An aspartate on the face of a helix, with two glutamates nearby, gave this binding site a distinctly acidic edge. The target was CheA, a signal transduction histidine kinase from the Patescibacteria group, and the sequence used may be just one domain of it. The binder was a nanobody (VHH) of 122 residues.

Target sequence: MVKVDLSGYKNLYLQTAKEYLNKLSVSLDELSRDVSNKEALNNLHIASHSLKSQSQVMNYENVVEICLDIENVSSNALQGVIQLNNDAILNIQKEAGKLREMLKQVQHDN

Starting nanobody: EVQLVESGGGLVQAGGSLRLFCAASGFPISGYVLAWLRQAPGKRREWVAMILTRGLWLYADSVKDRFTISRDNAKNTVSLQMNSLKPEDTAIYFCAAIGLLEDDIYGNTIHWGQGTQVTVSS

Residues are numbered sequentially along each chain, not by an antibody scheme. However plausible they seem, all structures and binding effects here were computed, not measured.

In the starting model, the binder's CDR2 lay over that aspartate, target Asp69, which was met by binder Leu52, Thr53 and Arg54. The same stretch of binder ran across the target's nonpolar Val73, Ile82 and Ala88. CDR3 reached from target Asn72 and Asn76 toward His45 and His49, while framework residues Trp47, Asp61 and Lys64 met the target between Ile82 and Asp87. Each design changed the incumbent, meaning the best binder so far, and was compared with it.

W57N replaced a CDR2 tryptophan that only grazed target Asn91. Predicted affinity increased greatly, and the design became the incumbent. The asparagine was just as marginal a contact. Elsewhere, binder Asp61 no longer sat near the like-charged target Asp87, although binder Thr53 lost its hydrogen bond to target Asp69 and binder Arg54 left target Ile66. These mixed shifts did not clearly explain the gain; removing a bulky ring may have let CDR2 settle better.

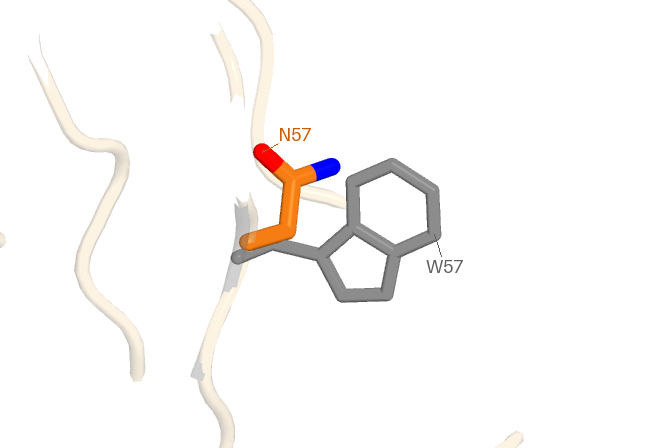
W57N, with the old side chain in gray and the new in orange; target residues, blue in these close-ups, are too distant to appear here. In every panel, a dashed line is a polar contact in that particular model; a bond that most other predictions lack is treated as absent in the text.

P28T changed a CDR1 proline that had no lasting contact with the target. The design scored about level with the incumbent, which was retained. Threonine made no stable contact either, suggesting that the position lay outside the working interface and that the loop did not depend on proline's rigidity.

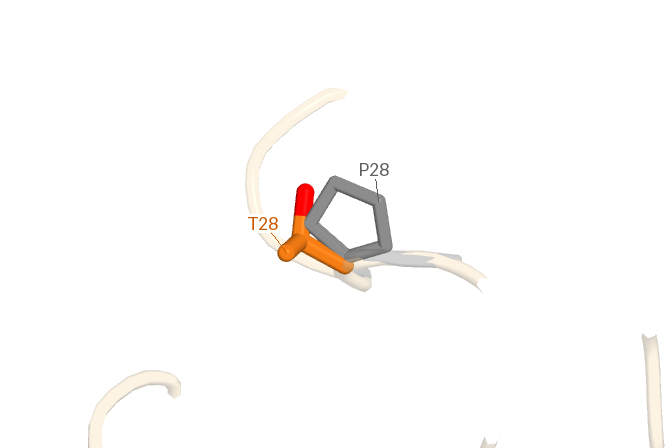
P28T, with no target residue near enough to be shown.

L100N altered the CDR3 leucine that rested against target Glu71 and Asn72. The result was a far poorer predicted binder and was dropped. The model could not place it on the target with confidence. Asparagine is close to leucine in size, so the likely loss was nonpolar surface, which can pack even against the carbon portions of polar residues.

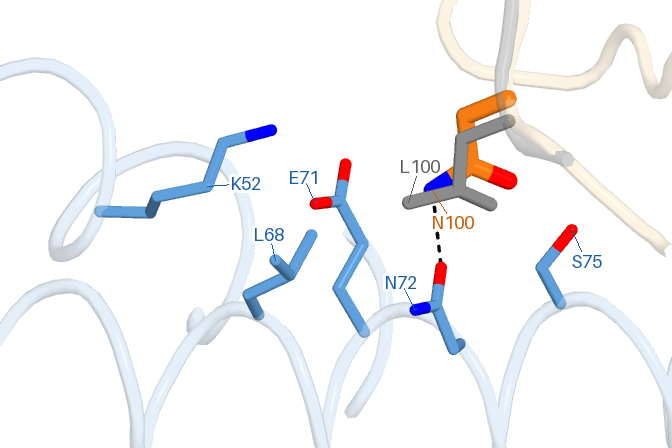
L100N among target Lys52, Leu68, Glu71, Asn72 and Ser75.

R54Y removed a CDR2 arginine that lay against target Glu65 and Asp69 and formed salt bridges with Asp69 and Glu95, close to the like charge of target Lys98. By the model, this design was much less likely to bind. No reliable complex emerged. Tyrosine is neutral, and the lost attraction to the acidic patch probably outweighed any relief from the nearby lysine.

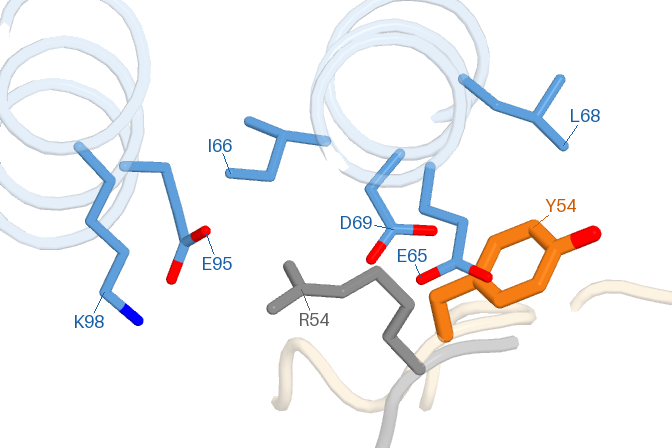
R54Y beside target Glu65, Ile66, Leu68, Asp69, Glu95 and Lys98.

N57Y put an aromatic ring back where the incumbent's asparagine just brushed target Asn91. It scored far below the incumbent, so the asparagine stayed. Tyrosine also hardly reached that target residue, leaving the contacts uninformative. With both tryptophan and tyrosine well behind asparagine, a large ring here may have disturbed the binder's own conformation.

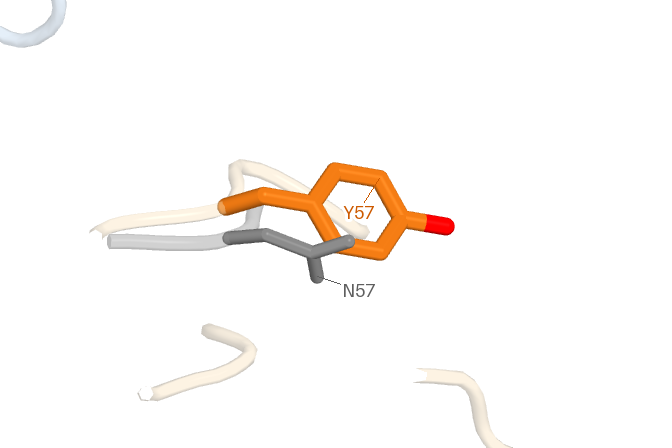
N57Y, with no target residue within drawing distance.

In CDR3, I105P replaced an isoleucine that leaned on target His45 and His49 and hydrogen-bonded to His45 through its backbone. Predicted affinity decreased sharply, and the binding arrangement became uncertain. Proline restricts the backbone, lacks an amide hydrogen and has less reach than isoleucine, any of which could have spoiled the fit against the histidines.

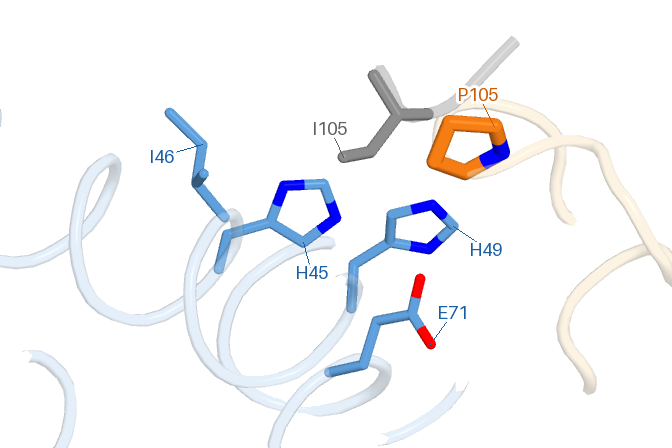
I105P near target His45, Ile46, His49 and Glu71.

R54L exchanged the arginine that bridged target Asp69 and Glu95 for a nonpolar leucine. This made a much poorer predicted binder, with no dependable placement on the target. Leucine could mimic part of arginine's carbon chain but offered nothing to the carboxylates, which again pointed to charge as the missing ingredient.

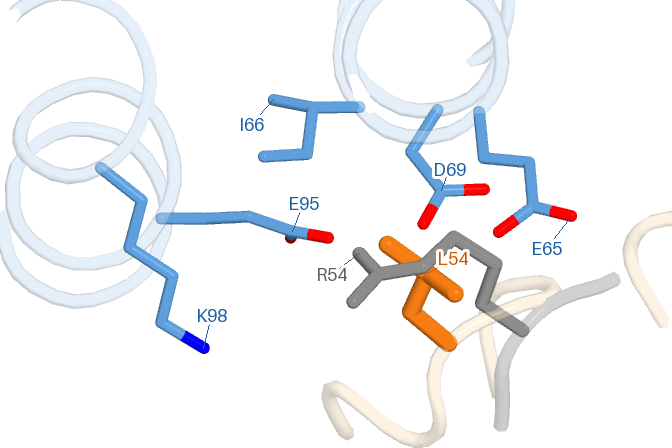
R54L with target Glu65, Ile66, Asp69, Glu95 and Lys98.

I98Y enlarged a CDR3 residue whose side chain sat against target Asn76. The design scored far below the incumbent. Its docking was too uncertain for contacts to be read, but a long, rigid ring may not have fitted the space that a compact isoleucine filled.

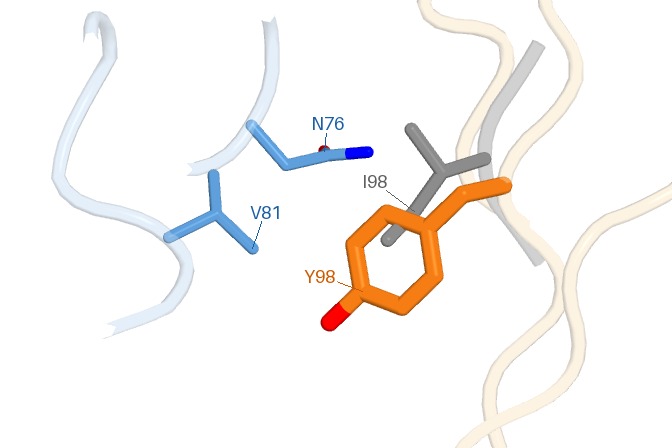
I98Y next to target Asn76 and Val81.

M50L swapped one nonpolar side chain for another at the start of CDR2, where methionine touched target Asn76 and Ile82. Predicted affinity decreased, and the change was not kept. Leucine held on to target Ile82 but lost Asn76. The longer, unbranched methionine was apparently better shaped to span the two.

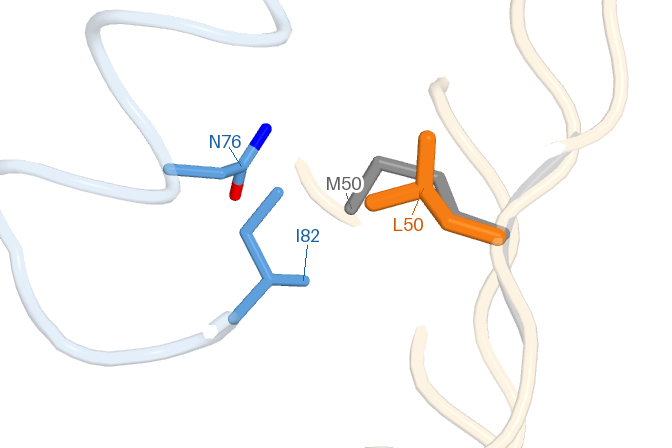
M50L alongside target Asn76 and Ile82.

N108I changed a CDR3 asparagine that lay against target Gln79. The design was more likely to bind, by the model, and became the incumbent, now carrying W57N+N108I. Isoleucine kept the same partner, and binder Tyr106 gained packing against target Asn42. A branched nonpolar residue may have sat more snugly on the glutamine and helped position the neighboring part of the loop.

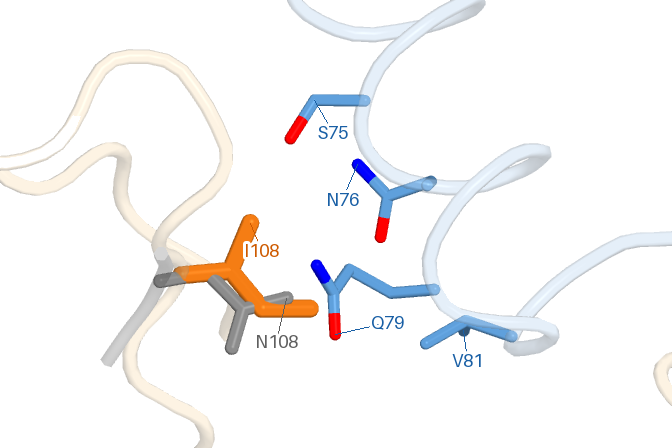
N108I near target Ser75, Asn76, Gln79 and Val81.

L58V shortened a CDR2 leucine nestled among target Val73, Ala88 and Asn91. Predicted affinity decreased steeply, and the model found no convincing bound arrangement. Valine is only one carbon smaller, but it branches closer to the backbone and probably could not reach this largely nonpolar patch. Being hydrophobic was evidently not enough.

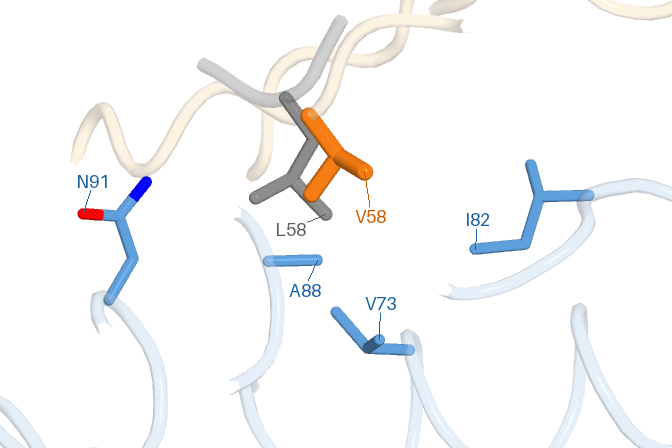
L58V among target Val73, Ile82, Ala88 and Asn91.

L52S placed a small polar residue where a CDR2 leucine had covered target Asp69 and Val73. By the model, the variant was far less likely to bind. It yielded no trustworthy complex. Serine could in principle hydrogen-bond to the aspartate, but it would probably have left the valine uncovered and a gap in the interface.

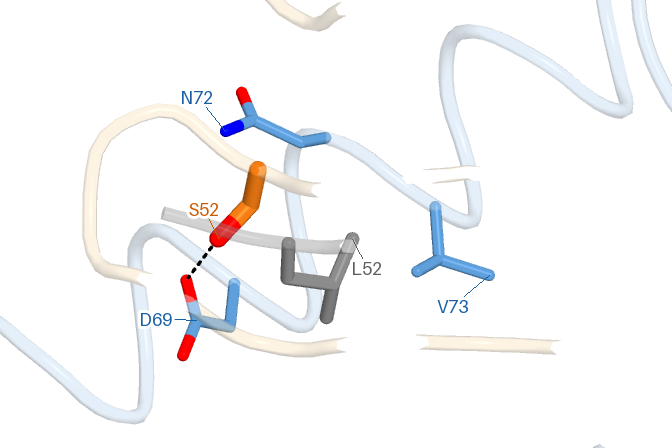
L52S facing target Asp69, Asn72 and Val73.

I105R introduced a long, charged side chain at the isoleucine that, in this incumbent, contacted target His45, Ile46 and His49 and made a backbone hydrogen bond to His45. It scored far below the incumbent and could not be docked with any certainty. Arginine has an ordinary backbone, unlike proline, so the two results together suggested that isoleucine's compact nonpolar side chain itself mattered.

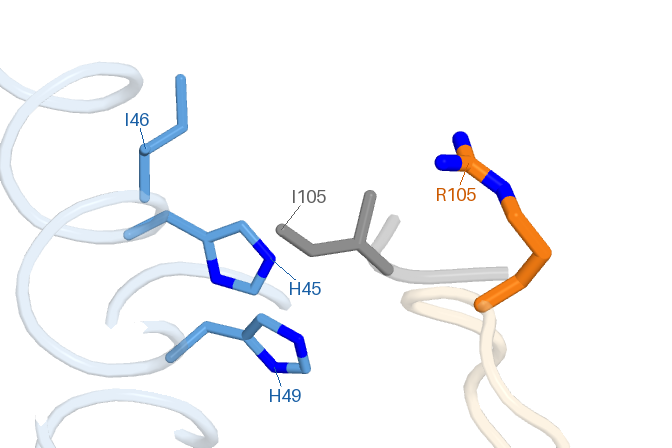
I105R beside target His45, Ile46 and His49.

R54Q substituted a neutral polar residue for the arginine, which at this stage touched target Glu65 and formed a salt bridge with Asp69. The design was a far poorer predicted binder. Glutamine lay against both acidic residues and made a backbone hydrogen bond to target Asp69, but the salt bridge was gone, and binder Ile105 lost its packing on target His45. Polarity seemed to be no substitute for positive charge.

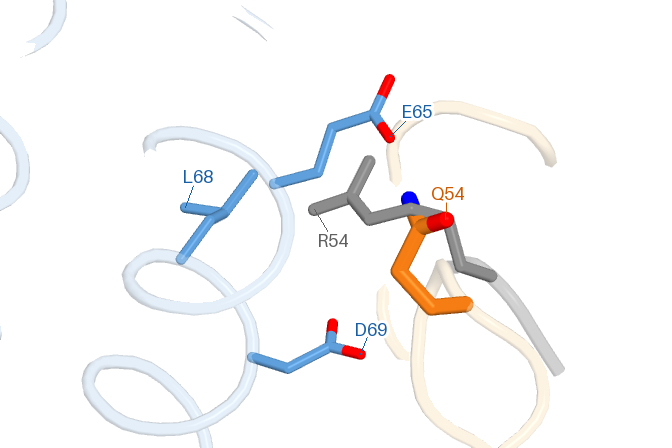
R54Q with target Glu65, Leu68 and Asp69.

Y59R replaced a CDR2 tyrosine whose contact was a backbone hydrogen bond to target Asn85. Predicted affinity increased, making W57N+N108I+Y59R the incumbent. Arginine preserved that bond and added no new contact, so direct interactions did not account for the gain. Longer-range attraction to the target's acidic residues was one possibility.

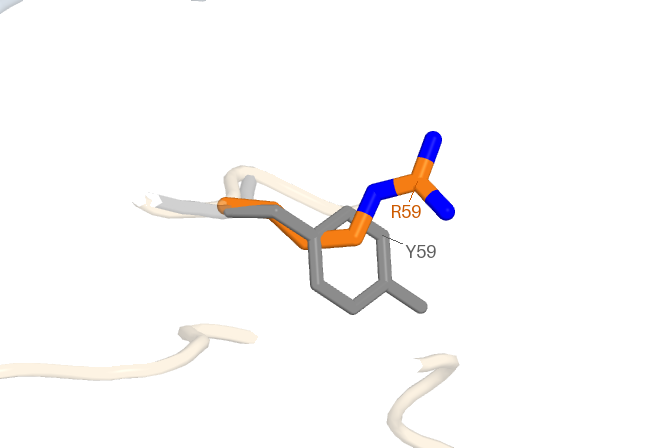
Y59R, with no target residue close enough to be included.

Y106M changed a CDR3 tyrosine that hydrogen-bonded to target Asn42, packed against Asn42, His45 and Leu78, and bonded through its backbone to target Gln79. This design scored below the incumbent and was set aside. With methionine, only the backbone bond survived. A flexible chain presumably could not reproduce the broad ring and its polar tip.

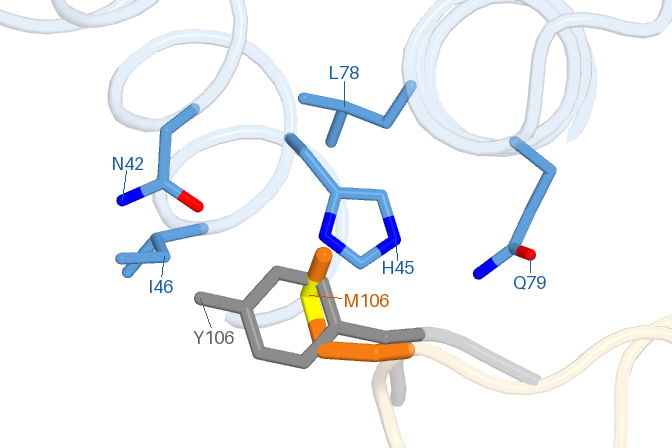
Y106M among target Asn42, His45, Ile46, Leu78 and Gln79.

I108W put tryptophan in place of the isoleucine resting on target Gln79. Binding became much less likely, by the model, which gave no well-defined complex. Since isoleucine had improved on asparagine, the position seemed to welcome nonpolar character only at modest size, and the indole may have crowded the target or its own loop.

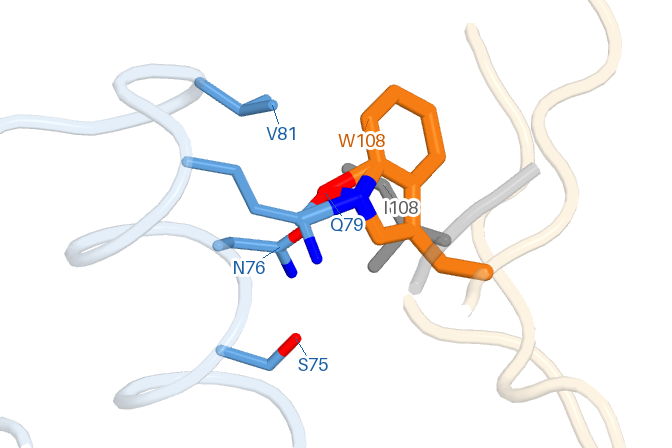
I108W near target Ser75, Asn76, Gln79 and Val81.

R54Y came up again, now on the incumbent with three changes, where the arginine touched target Glu65 and paired with Asp69 and Glu95. Predicted affinity decreased by a wide margin. This time the tyrosine could be placed, lying against target Glu65, Leu68 and Asp69 with a backbone hydrogen bond to Asp69. The added packing apparently did not repay the loss of the salt bridges.

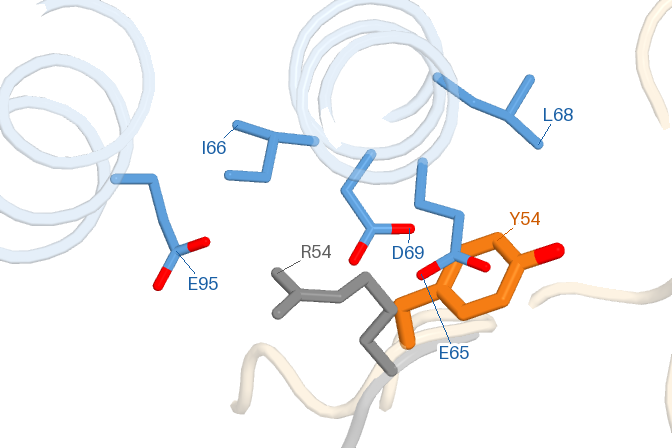
R54Y beside target Glu65, Ile66, Leu68, Asp69 and Glu95.

M50Q gave a polar side chain of similar length to the position where methionine spanned target Asn76 and Ile82. It was a poorer predicted binder, and the incumbent stood. Like leucine, glutamine kept only target Ile82. Binder Trp47 also lost its packing on target Gln83, while binder Thr53 gained a backbone hydrogen bond to target Asp69 and binder Arg54 reached target Ile66. The loss of target Asn76, shared by both replacements, was the simplest likely cause.

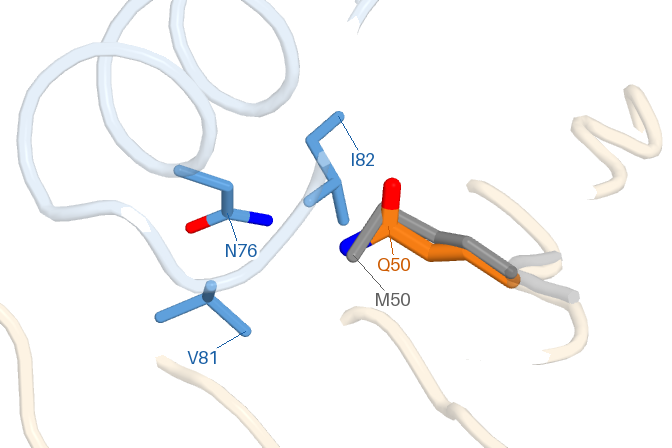
M50Q next to target Asn76, Val81 and Ile82.

The best design overall was W57N+Y59R+N108I. It scored far above the starting nanobody, and its interface was modelled with confidence.

Final nanobody: EVQLVESGGGLVQAGGSLRLFCAASGFPISGYVLAWLRQAPGKRREWVAMILTRGLNLRADSVKDRFTISRDNAKNTVSLQMNSLKPEDTAIYFCAAIGLLEDDIYGITIHWGQGTQVTVSS

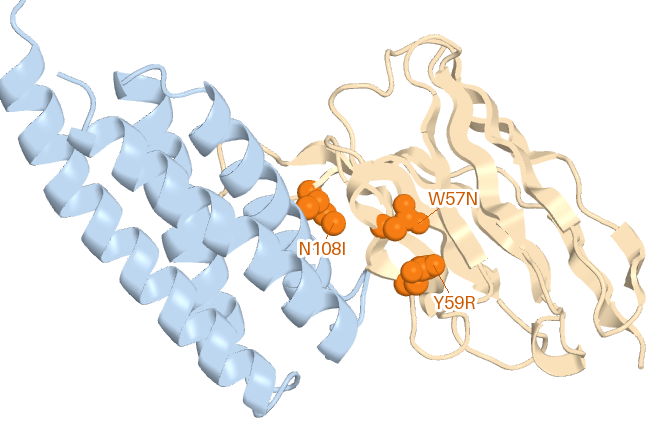
The whole final complex, with the target in pale blue, the binder in pale orange and the side chains changed by W57N+Y59R+N108I as orange spheres.

For this target, the predictions favored a positive charge facing the acidic patch of Glu65, Asp69 and Glu95. Binder Arg54 supplied it, and aromatic, aliphatic and neutral polar replacements all fell far behind. Next to it they favored closely fitted nonpolar side chains: binder Leu52 and Leu58 around target Val73, binder Met50 across target Asn76 and Ile82, binder Ile98 on target Asn76, and binder Leu100 on target Glu71 and Asn72. Toward the target's histidines, they favored a compact nonpolar residue at binder 105 and a tyrosine at 106, able both to pack and to hydrogen-bond to target Asn42. Framework Trp47, Asp61 and Lys64 also held the target in the final model, but were never varied.

The predicted gains came at the margins of the interface, from a small polar asparagine at binder 57, an arginine at 59 and a medium-sized nonpolar isoleucine at 108. The predictions favored keeping those three and avoiding large aromatic rings at binder 57, 98 and 108, shorter or polar substitutes for the leucines at 52, 58 and 100, proline or arginine at 105, and loss of the positive charge at 54.